The starting design is an antibody Fv modelled against a DUF1488 domain-containing protein from Burkholderiales. Its heavy-chain loops lie across the target's strands and an adjoining loop, while its light chain meets that same loop and several nearby arginines.

Target sequence: MSTEAFFHDDSGTVRFWVQLDQGHIGAMVRKETLHYRFHPQGVNDDPLATYRDHAAEIDSAVRRRVAAGSAEPILLRDGDIAPRPGAGTGR

Starting design: VH: EVQLVQSGAEVKKPGSSVKVSCKASGYTFSSYSLSWVRQAPGQGLEWMGVIMIFLGRTNYAQKFQGRVTITADESTSTAYMELSSLRSEDTAVYYCARPGNRFYIHFAYWGQGTLVTVSS VL: NFMLTQPHSVSESPGKTVTISCTRSSGNIDDPEVQWYQQRPGSAPTTVIYENNLRPSGVPDRFSGSIDSSSNSASLTISGLKTEDEADYYCQSSDTIEGIYVFGGGTKLTVL

Predicted starting complex, target first:
């Protein structure tokens, strides 16, 4: 199985694999979700580079979705990578 | 070539259980989820549940919660669906189905179907 | 949970074009995507459209899929209808947060 993240043009998503206790799970996130969260005032930001720069946070969101019972493939939404209530200073 | 081969037709009495098997070949069995879908005579497709073999997890449609158990045996590349407390309305063709890849949520591969008839 | 609603039946003449709708009751039709299956009597379903508008190998280009976000619906369009297109057609989507899969009620296509 390839572990290289890639941008899937037809859907406008970055697609990637997240390591779990046993094996990997496939996940995806829309370029708009990455843009809104990480580059809201950017122009021509690269969604694949944005994923790579923030992979630890994004992969953690996937693990939370799996722990909550979500099935593969995991499609992350805006709320999955927004700052959580009570997590320090917010945002 | 991906193949899903199911066990043969069964005739069951009300109140009993049925266990249908689905033997997979042509791919790495543990790398994909496997769903069970049924179709009563003259009716539409009804999703029953899924096993995510790589996670050892199952999700069931609310309608079947408490009556359906989906399992997998990796050593034989075989999935099972057991439906208990059978009633006449459980008469249907039962299919196993696998997605085309882990990034698409469509059922690209289907077993041939197993007719389960529940009659007294 | 959500429902996918399809017309019970549609009919059209050979050579013409038919469109089968699939309307989602809650949440967004494009989340994550819509599939279409063809089922002939006595056979398992086969995929004719996946990822809203993509065709598996072997499916002719007269089959097409589309999404209309304003009506929260998907459509399967079959142009140049042939008698072998007479079948039941199902749309399908999923809720990957809840870990469930949903089929539409099915549409019987008659080619007259």
């Amino acid at each position: 199985m390839s572990t290289e993240a890639f941008f899937h043009d037809d859907s406008g998503t970055v697609r990637f694999w997240v390591q779990l206790d046993q094996g990997h799970i496939g996940a995806m996130v829309r370029k708009e979700t990455l843009h809104y969260r990480f580059h809201p005032q950017g122009v021509n930001d690269d969604p694949l580079a944005t994923y790579r720069d923030h992979a630890a946070e994004i992969d953690s969101a996937v693990r939370r979705r799996v722990a909550a019972g979500s099935a593969e493939p995991i499609l992350l939404r805006d709320g999955d990578i927004a700052p959580r209530p009570g997590a320090g200073t917010g945002r | 070539e991906v193949q899903l081969v199911q066990s043969g037709a069964e005739v069951k009495k009300p109140g009993s259980s049925v266990k249908v098997s689905c033997k997979a070949s042509g791919y790495t069995f543990s790398s994909y989820s496997l769903s069970w879908v049924r179709q009563a005579p003259g009716q539409g497709l009804e999703w029953m549940g899924v096993i995510m073999i790589f996670l050892g997890r199952t999700n069931y449609a609310q309608k079947f919660q408490g009556r359906v158990t989906i399992t997998a045996d990796e050593s034989t590349s075989t999935a099972y669906m057991e439906l208990s407390s059978l009633r006449s309305e459980d008469t249907a063709v039962y299919y196993c189905a696998r997605p085309g890849n882990r990034f698409y949520i469509h059922f690209a591969y289907w077993g041939q179907g197993t007719l389960v008839t529940v009659s007294s | 949970n959500f429902m996918l609603t399809q017309p019970h039946s549609v009919s059209e003449s050979p050579g013409k074009t038919v469109t089968i709708s699939c309307t989602r009751s809650s949440g967004n039709i494009d989340d994550p995507e819509v599939q279409w299956y063809q089922q002939r009597p006595g056979s398992a379903p086969t995929t004719v459209i996946y990822e809203n508008n993509l065709r598996p190998s072997g499916v002719p280009d007269r089959f097409s899929g589309s999404i209309d976000s304003s009506s929260n619906s998907a459509s399967l369009t079959i142009s140049g209808l042939k008698t072998e297109d007479e079948a039941d057609y199902y749309c399908q989507s999923s809720d990957t947060i809840e870990g469930i899969y949903v089929f539409g009620g099915g549409t019987k296509l008659t080619v007259l």

Binder residues carry H: or L: for the heavy or light chain, target residues have no prefix, and numbering runs sequentially along each chain. The structures are predictions, and each effect on binding is a computed judgement of the interface, not a measurement.

In CDR-H3, H:F103 rests on R15, F16, W17 and G26, and H:R102 pairs with E72. CDR-H2 brings hydrophobic side chains to L20, I25 and A71, while the light chain reaches R15, R30, R65 and R77. Each round makes replacements in the template, the best design so far, and is ranked against it.

## Round 1: H:R102P

Proline replaces an arginine that forms a salt bridge with E72 and a hydrogen bond to the H24 backbone. The variant ranks worse, and its pose cannot be predicted reliably. Proline can make neither side-chain bond, which probably accounts for the loss.

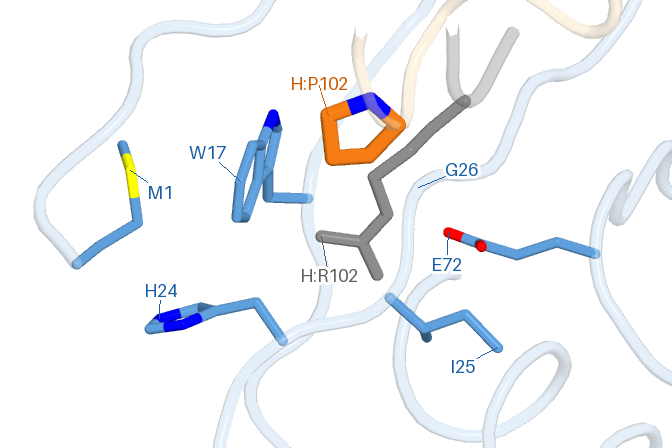
H:R102P near W17, H24 and E72, with the old side chain gray, the new one orange and target residues blue. Throughout, dashed lines are the polar contacts of just the one model drawn; a bond that most other predictions lack is treated as absent in the text.

## Round 2: H:R102E

Glutamate reverses the charge of the same arginine, the partner of E72 and H24. This design ranks worse and has no dependable pose. An acid here would be expected to repel E72.

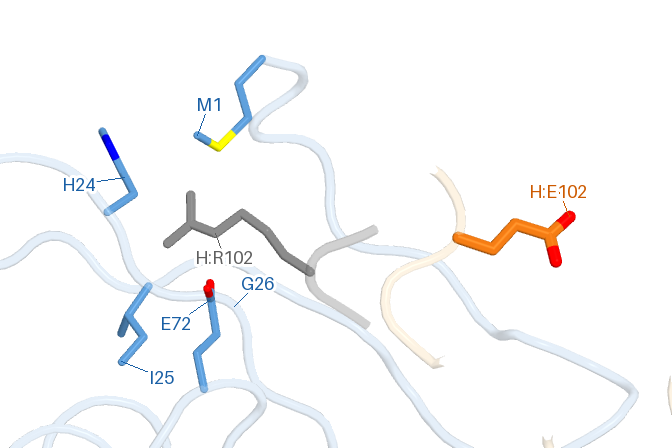
H:R102E laid onto the template's pose, near H24 and E72.

## Round 3: H:R102G

Glycine removes the side chain that reaches E72 and H24. The result ranks worse, again with uncertain placement. Such different replacements all falling short suggests that the common problem is losing arginine's bonds, and H:R102 stays.

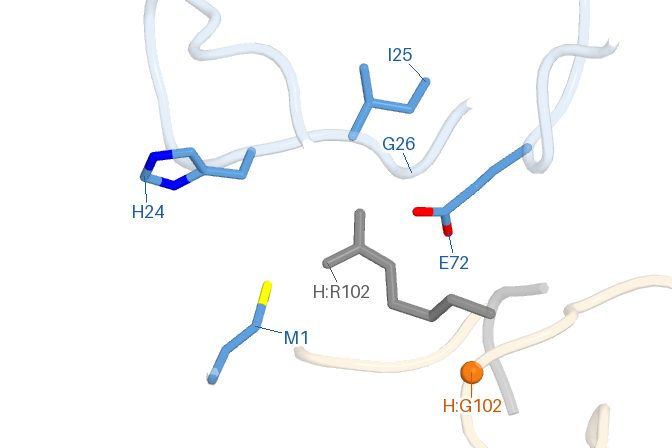
H:R102G laid onto the template's pose, near H24 and E72.

## Round 4: H:I105F

Further along CDR-H3, phenylalanine replaces an isoleucine lying against P73. The variant ranks far better and becomes the template. The ring keeps P73 and reaches M28, while H:F103 gains contact with F6. This nonpolar patch probably suits a bulky side chain that does not branch right beside the backbone, as isoleucine does.

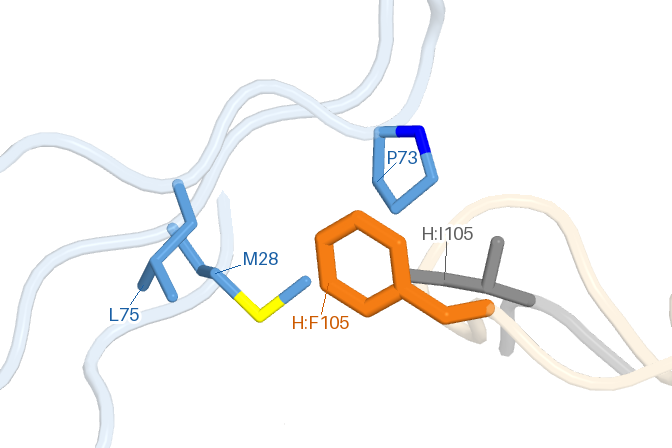
H:I105F with M28, P73 and L75.

## Round 5: L:E33V

Valine replaces a CDR-L1 glutamate that only grazes R30. It ranks worse. The valine just brushes R15, and the binder shifts: H:N59 and H:R102 lose their hydrogen bonds to the G69 and H24 backbones, although H:R102 picks up a salt bridge with E4. The short, branched side chain may unsettle the fit while adding little packing of its own.

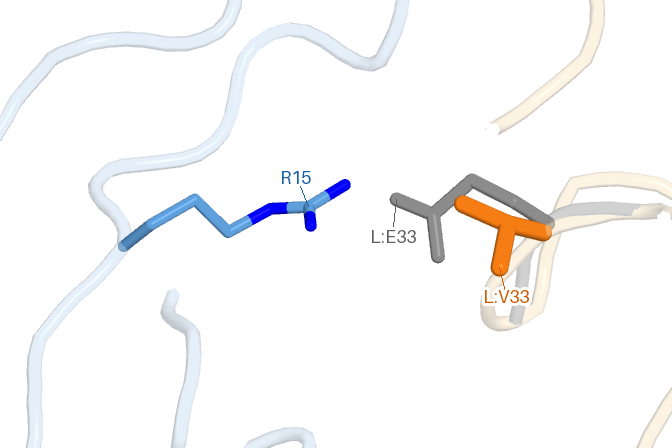
L:E33V near R15, with the old binder laid onto the new pose.

## Round 6: L:E51D

In CDR-L2, the glutamate that forms a salt bridge with R15 is shortened to aspartate. The ranking is essentially unchanged, so the template stands. Aspartate still pairs with R15, suggesting that the extra length is unnecessary.

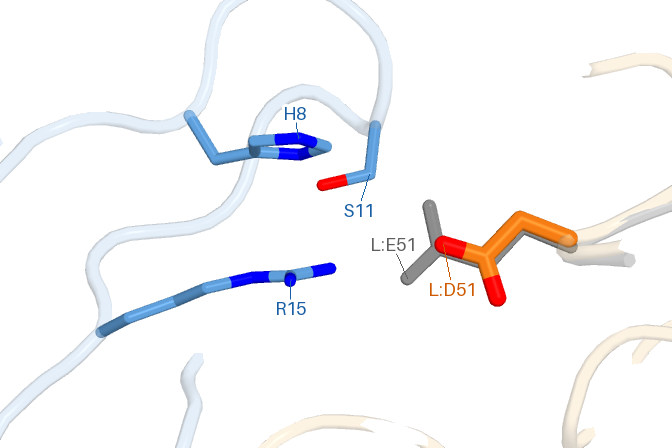
L:E51D with H8, S11 and R15.

## Round 7: H:L55F/L:D30N/L:D31S

These replacements enlarge H:L55, which sits against L20, and neutralize two CDR-L1 acids. L:D30 bonds to R30 through its own backbone, while L:D31 only skims R30, L75 and R77 in this template. Together they rank far worse.

H:F55 touches L20 and I25, and its neighbor H:F54 trades E72 for Q22 and G23. L:N30 has no lasting contact, and L:S31 just reaches L75. Removing negative charge beside the target's arginines is a plausible cause, but no single replacement can be blamed.

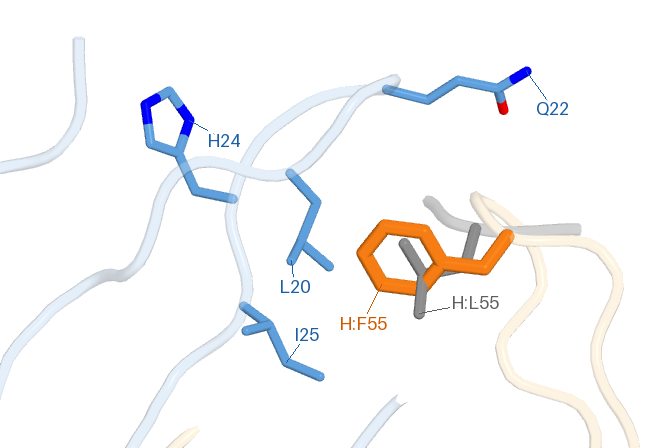
H:L55F with L20, Q22, H24 and I25.

## Round 8: H:F105S

Small, polar serine takes the place of the ring covering M28 and P73. The design ranks far worse. Only a faint contact with P73 remains, so the hydrophobic patch is probably left poorly covered.

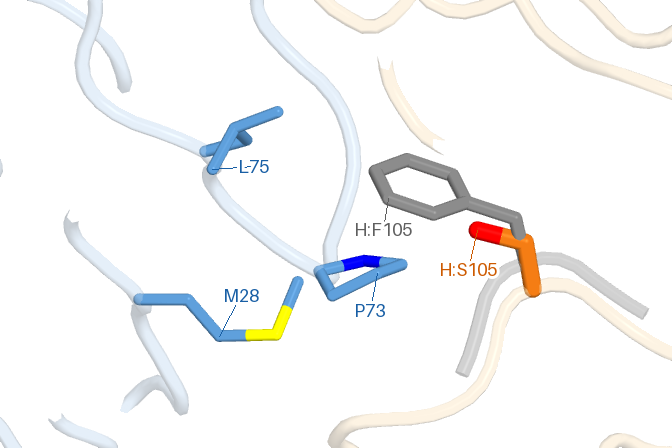
H:F105S with M28, P73 and L75.

## Round 9: H:F105L

The same ring on M28 and P73 gives way to leucine. The two designs rank about level, and phenylalanine stays. Leucine contacts P73, and the L:P32 backbone gains a hydrogen bond to R30. Neither aromaticity nor the M28 contact seems essential. Isoleucine also touches P73, so side-chain shape may be what separates it from leucine.

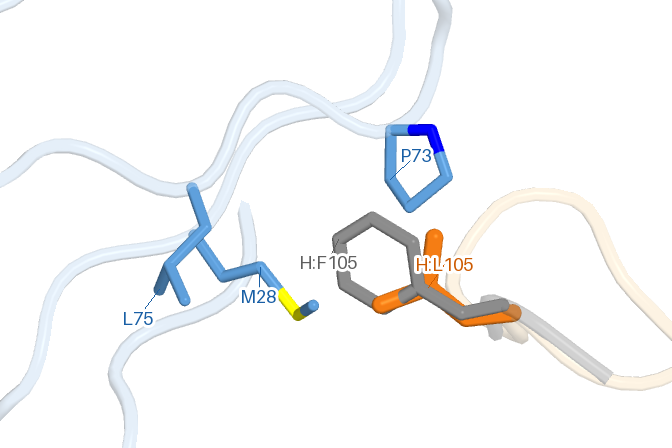
H:F105L with M28, P73 and L75.

## Round 10: H:F105Y

Tyrosine adds a hydroxyl to the ring over M28 and P73. It ranks about the same and is not carried forward. The packing persists, joined by a hydrogen bond to the P73 backbone. That bond may only repay the cost of taking the hydroxyl out of water.

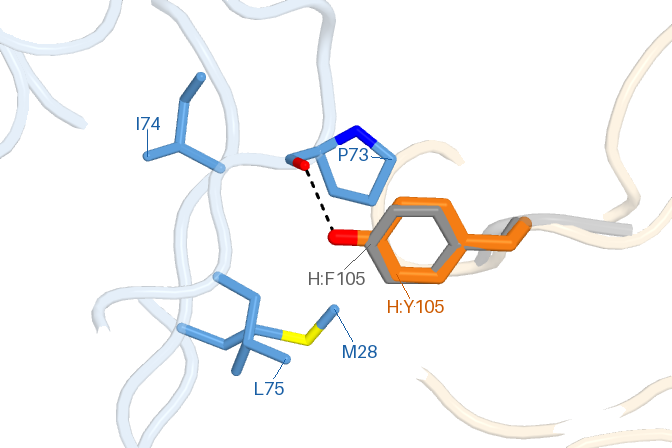
H:F105Y with M28, P73, I74 and L75.

## Round 11: L:D30P

Proline replaces the aspartate whose backbone bonds to R30. This variant ranks far worse. The position loses steady contact with the target, and H:L55 comes away from L20. Proline both restricts the backbone and removes a charge, and either could disturb how CDR-L1 meets R30.

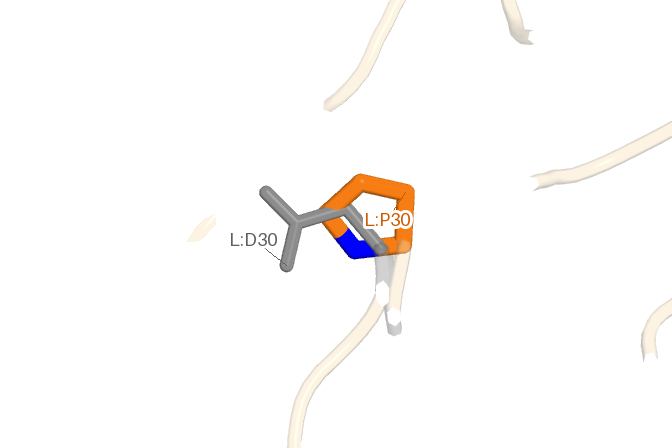
L:D30P, with the old binder laid onto the new pose and no target residue close enough to draw.

## Round 12: H:Y104S

Serine replaces a CDR-H3 tyrosine that lightly touches H8, R15 and P73. The design ranks better and takes over as the template. Serine itself only grazes P73, but H:F54 leaves E72 and settles against Q22, G23 and H24. Removing a bulky, little-used ring may let the heavy-chain loops seat more comfortably.

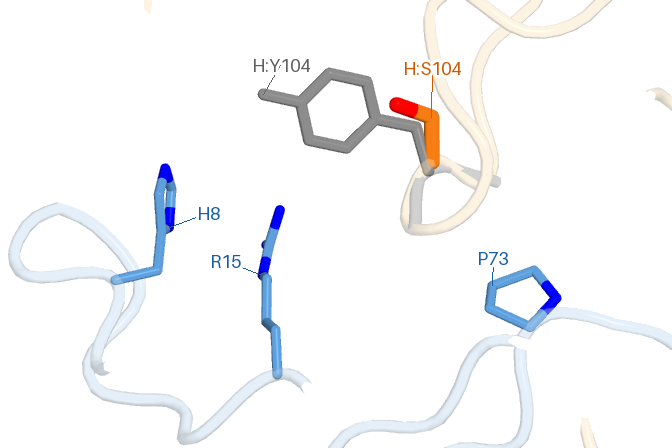
H:Y104S with H8, R15 and P73.

## Round 13: H:S31G/H:F54A/L:G99R

Two heavy-chain side chains shrink, and CDR-L3 gains an arginine. Beforehand, H:F54 lies along Q22 through I25, whereas H:S31 and L:G99 merely brush E72 and A71, respectively. The combination ranks worse.

H:G31 still brushes E72, and H:A54 scarcely reaches Q22. L:R99 presses against S70, while hydrogen bonds from H:R57 and L:I97 to S70, and from L:T96 to R65, disappear. Lost aromatic packing and crowding near S70 could each contribute.

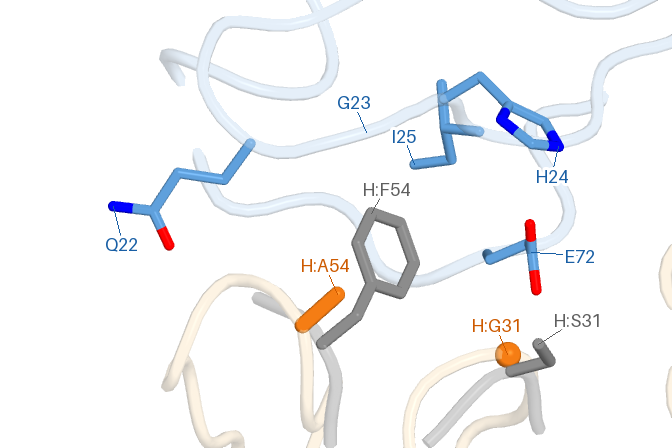
H:F54A and H:S31G with Q22, G23, H24, I25 and E72.

## Round 14: L:E51M

Uncharged methionine replaces the glutamate paired with R15. The ranking hardly moves, and the template keeps glutamate. Methionine lies against H8 instead, so either the salt bridge contributes little or the new packing compensates for it.

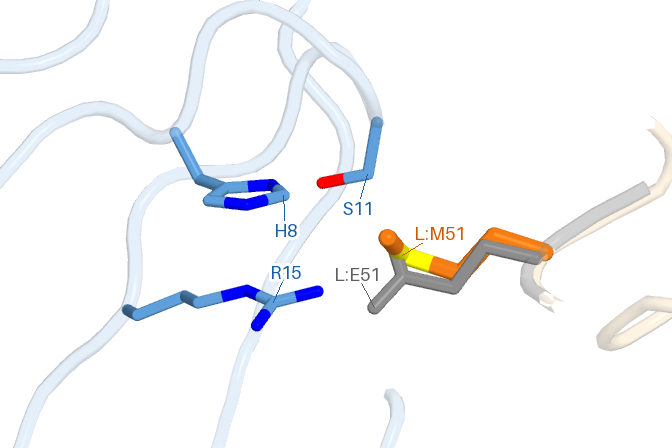
L:E51M with H8, S11 and R15.

## Round 15: L:P32E/L:E33F/L:Y101N

In CDR-L1, an acid moves one position earlier and a ring fills its place, while a CDR-L3 tyrosine becomes asparagine. In the template, the L:P32 backbone bonds to R30, L:E33 has no consistent contact, and L:Y101 grazes E72. The variant ranks better and becomes the template.

L:E32 forms a salt bridge with R77, L:F33 sits on S11 and L75, and L:N101 makes no steady contact. H:F105 and L:T96 also close onto L75, and L:D31 onto R77. Burying L75 while pairing R77 is a likely explanation, though the replacements' separate contributions are unknown.

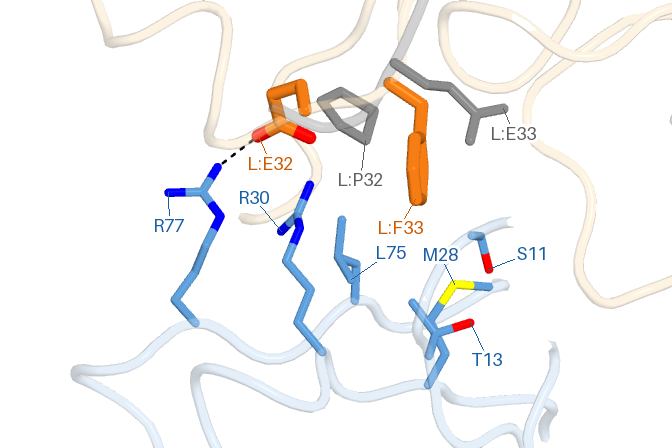
L:E33F and L:P32E with S11, R30, L75 and R77.

## Round 16: L:E98L

Leucine replaces a CDR-L3 glutamate that only skims G69. The design ranks level with the template, which is retained. Leucine touches G69 just as lightly, suggesting a peripheral position. H:F54 loses contact with G23, and L:T96 with L75, at no evident cost.

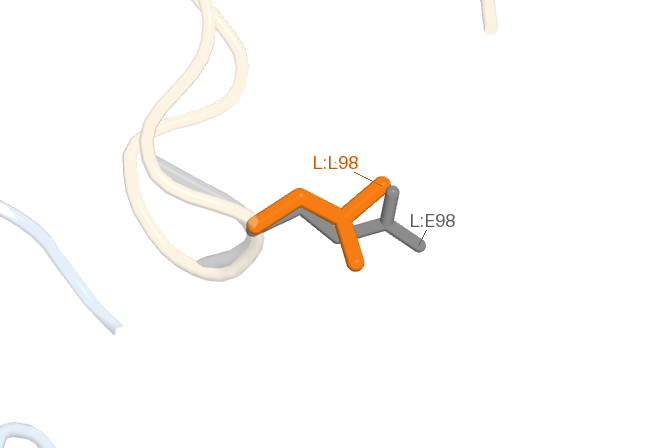
L:E98L, with no target residue close enough to draw.

## The resulting design and what the target wants

The best design carries H:I105F/H:Y104S/L:P32E/L:E33F/L:Y101N. It ranks far better than the start, and its interface is predicted with confidence.

Final design: VH: EVQLVQSGAEVKKPGSSVKVSCKASGYTFSSYSLSWVRQAPGQGLEWMGVIMIFLGRTNYAQKFQGRVTITADESTSTAYMELSSLRSEDTAVYYCARPGNRFSFHFAYWGQGTLVTVSS VL: NFMLTQPHSVSESPGKTVTISCTRSSGNIDDEFVQWYQQRPGSAPTTVIYENNLRPSGVPDRFSGSIDSSSNSASLTISGLKTEDEADYYCQSSDTIEGINVFGGGTKLTVL

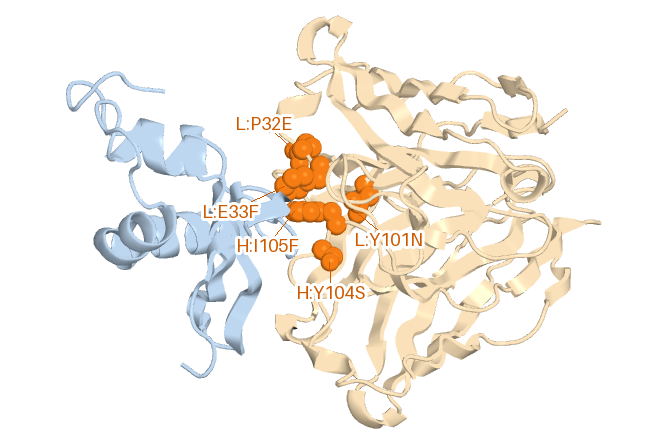
The whole final complex, with the target pale blue, the binder pale orange and side chains that differ from the start as orange spheres.

The predictions favor a hydrophobic center flanked by complementary charges. In CDR-H3, that means arginine at H:102 for E72 and the H24 backbone, and phenylalanine, tyrosine or leucine at H:105 over P73. Between them, H:F103 spreads across the target's strands, although it is never varied, and serine is preferred to tyrosine at H:104.

The predictions also favor an acidic CDR-L1 facing R30 and R77, a ring at L:33 on L75, and a ring at H:54 along Q22 through I25, though this evidence comes mostly from combined replacements. L:51 and L:98 tolerate the changes tried. For predicted binding, avoid losing H:R102, placing serine or isoleucine at H:105, or introducing proline at L:30 or valine at L:33.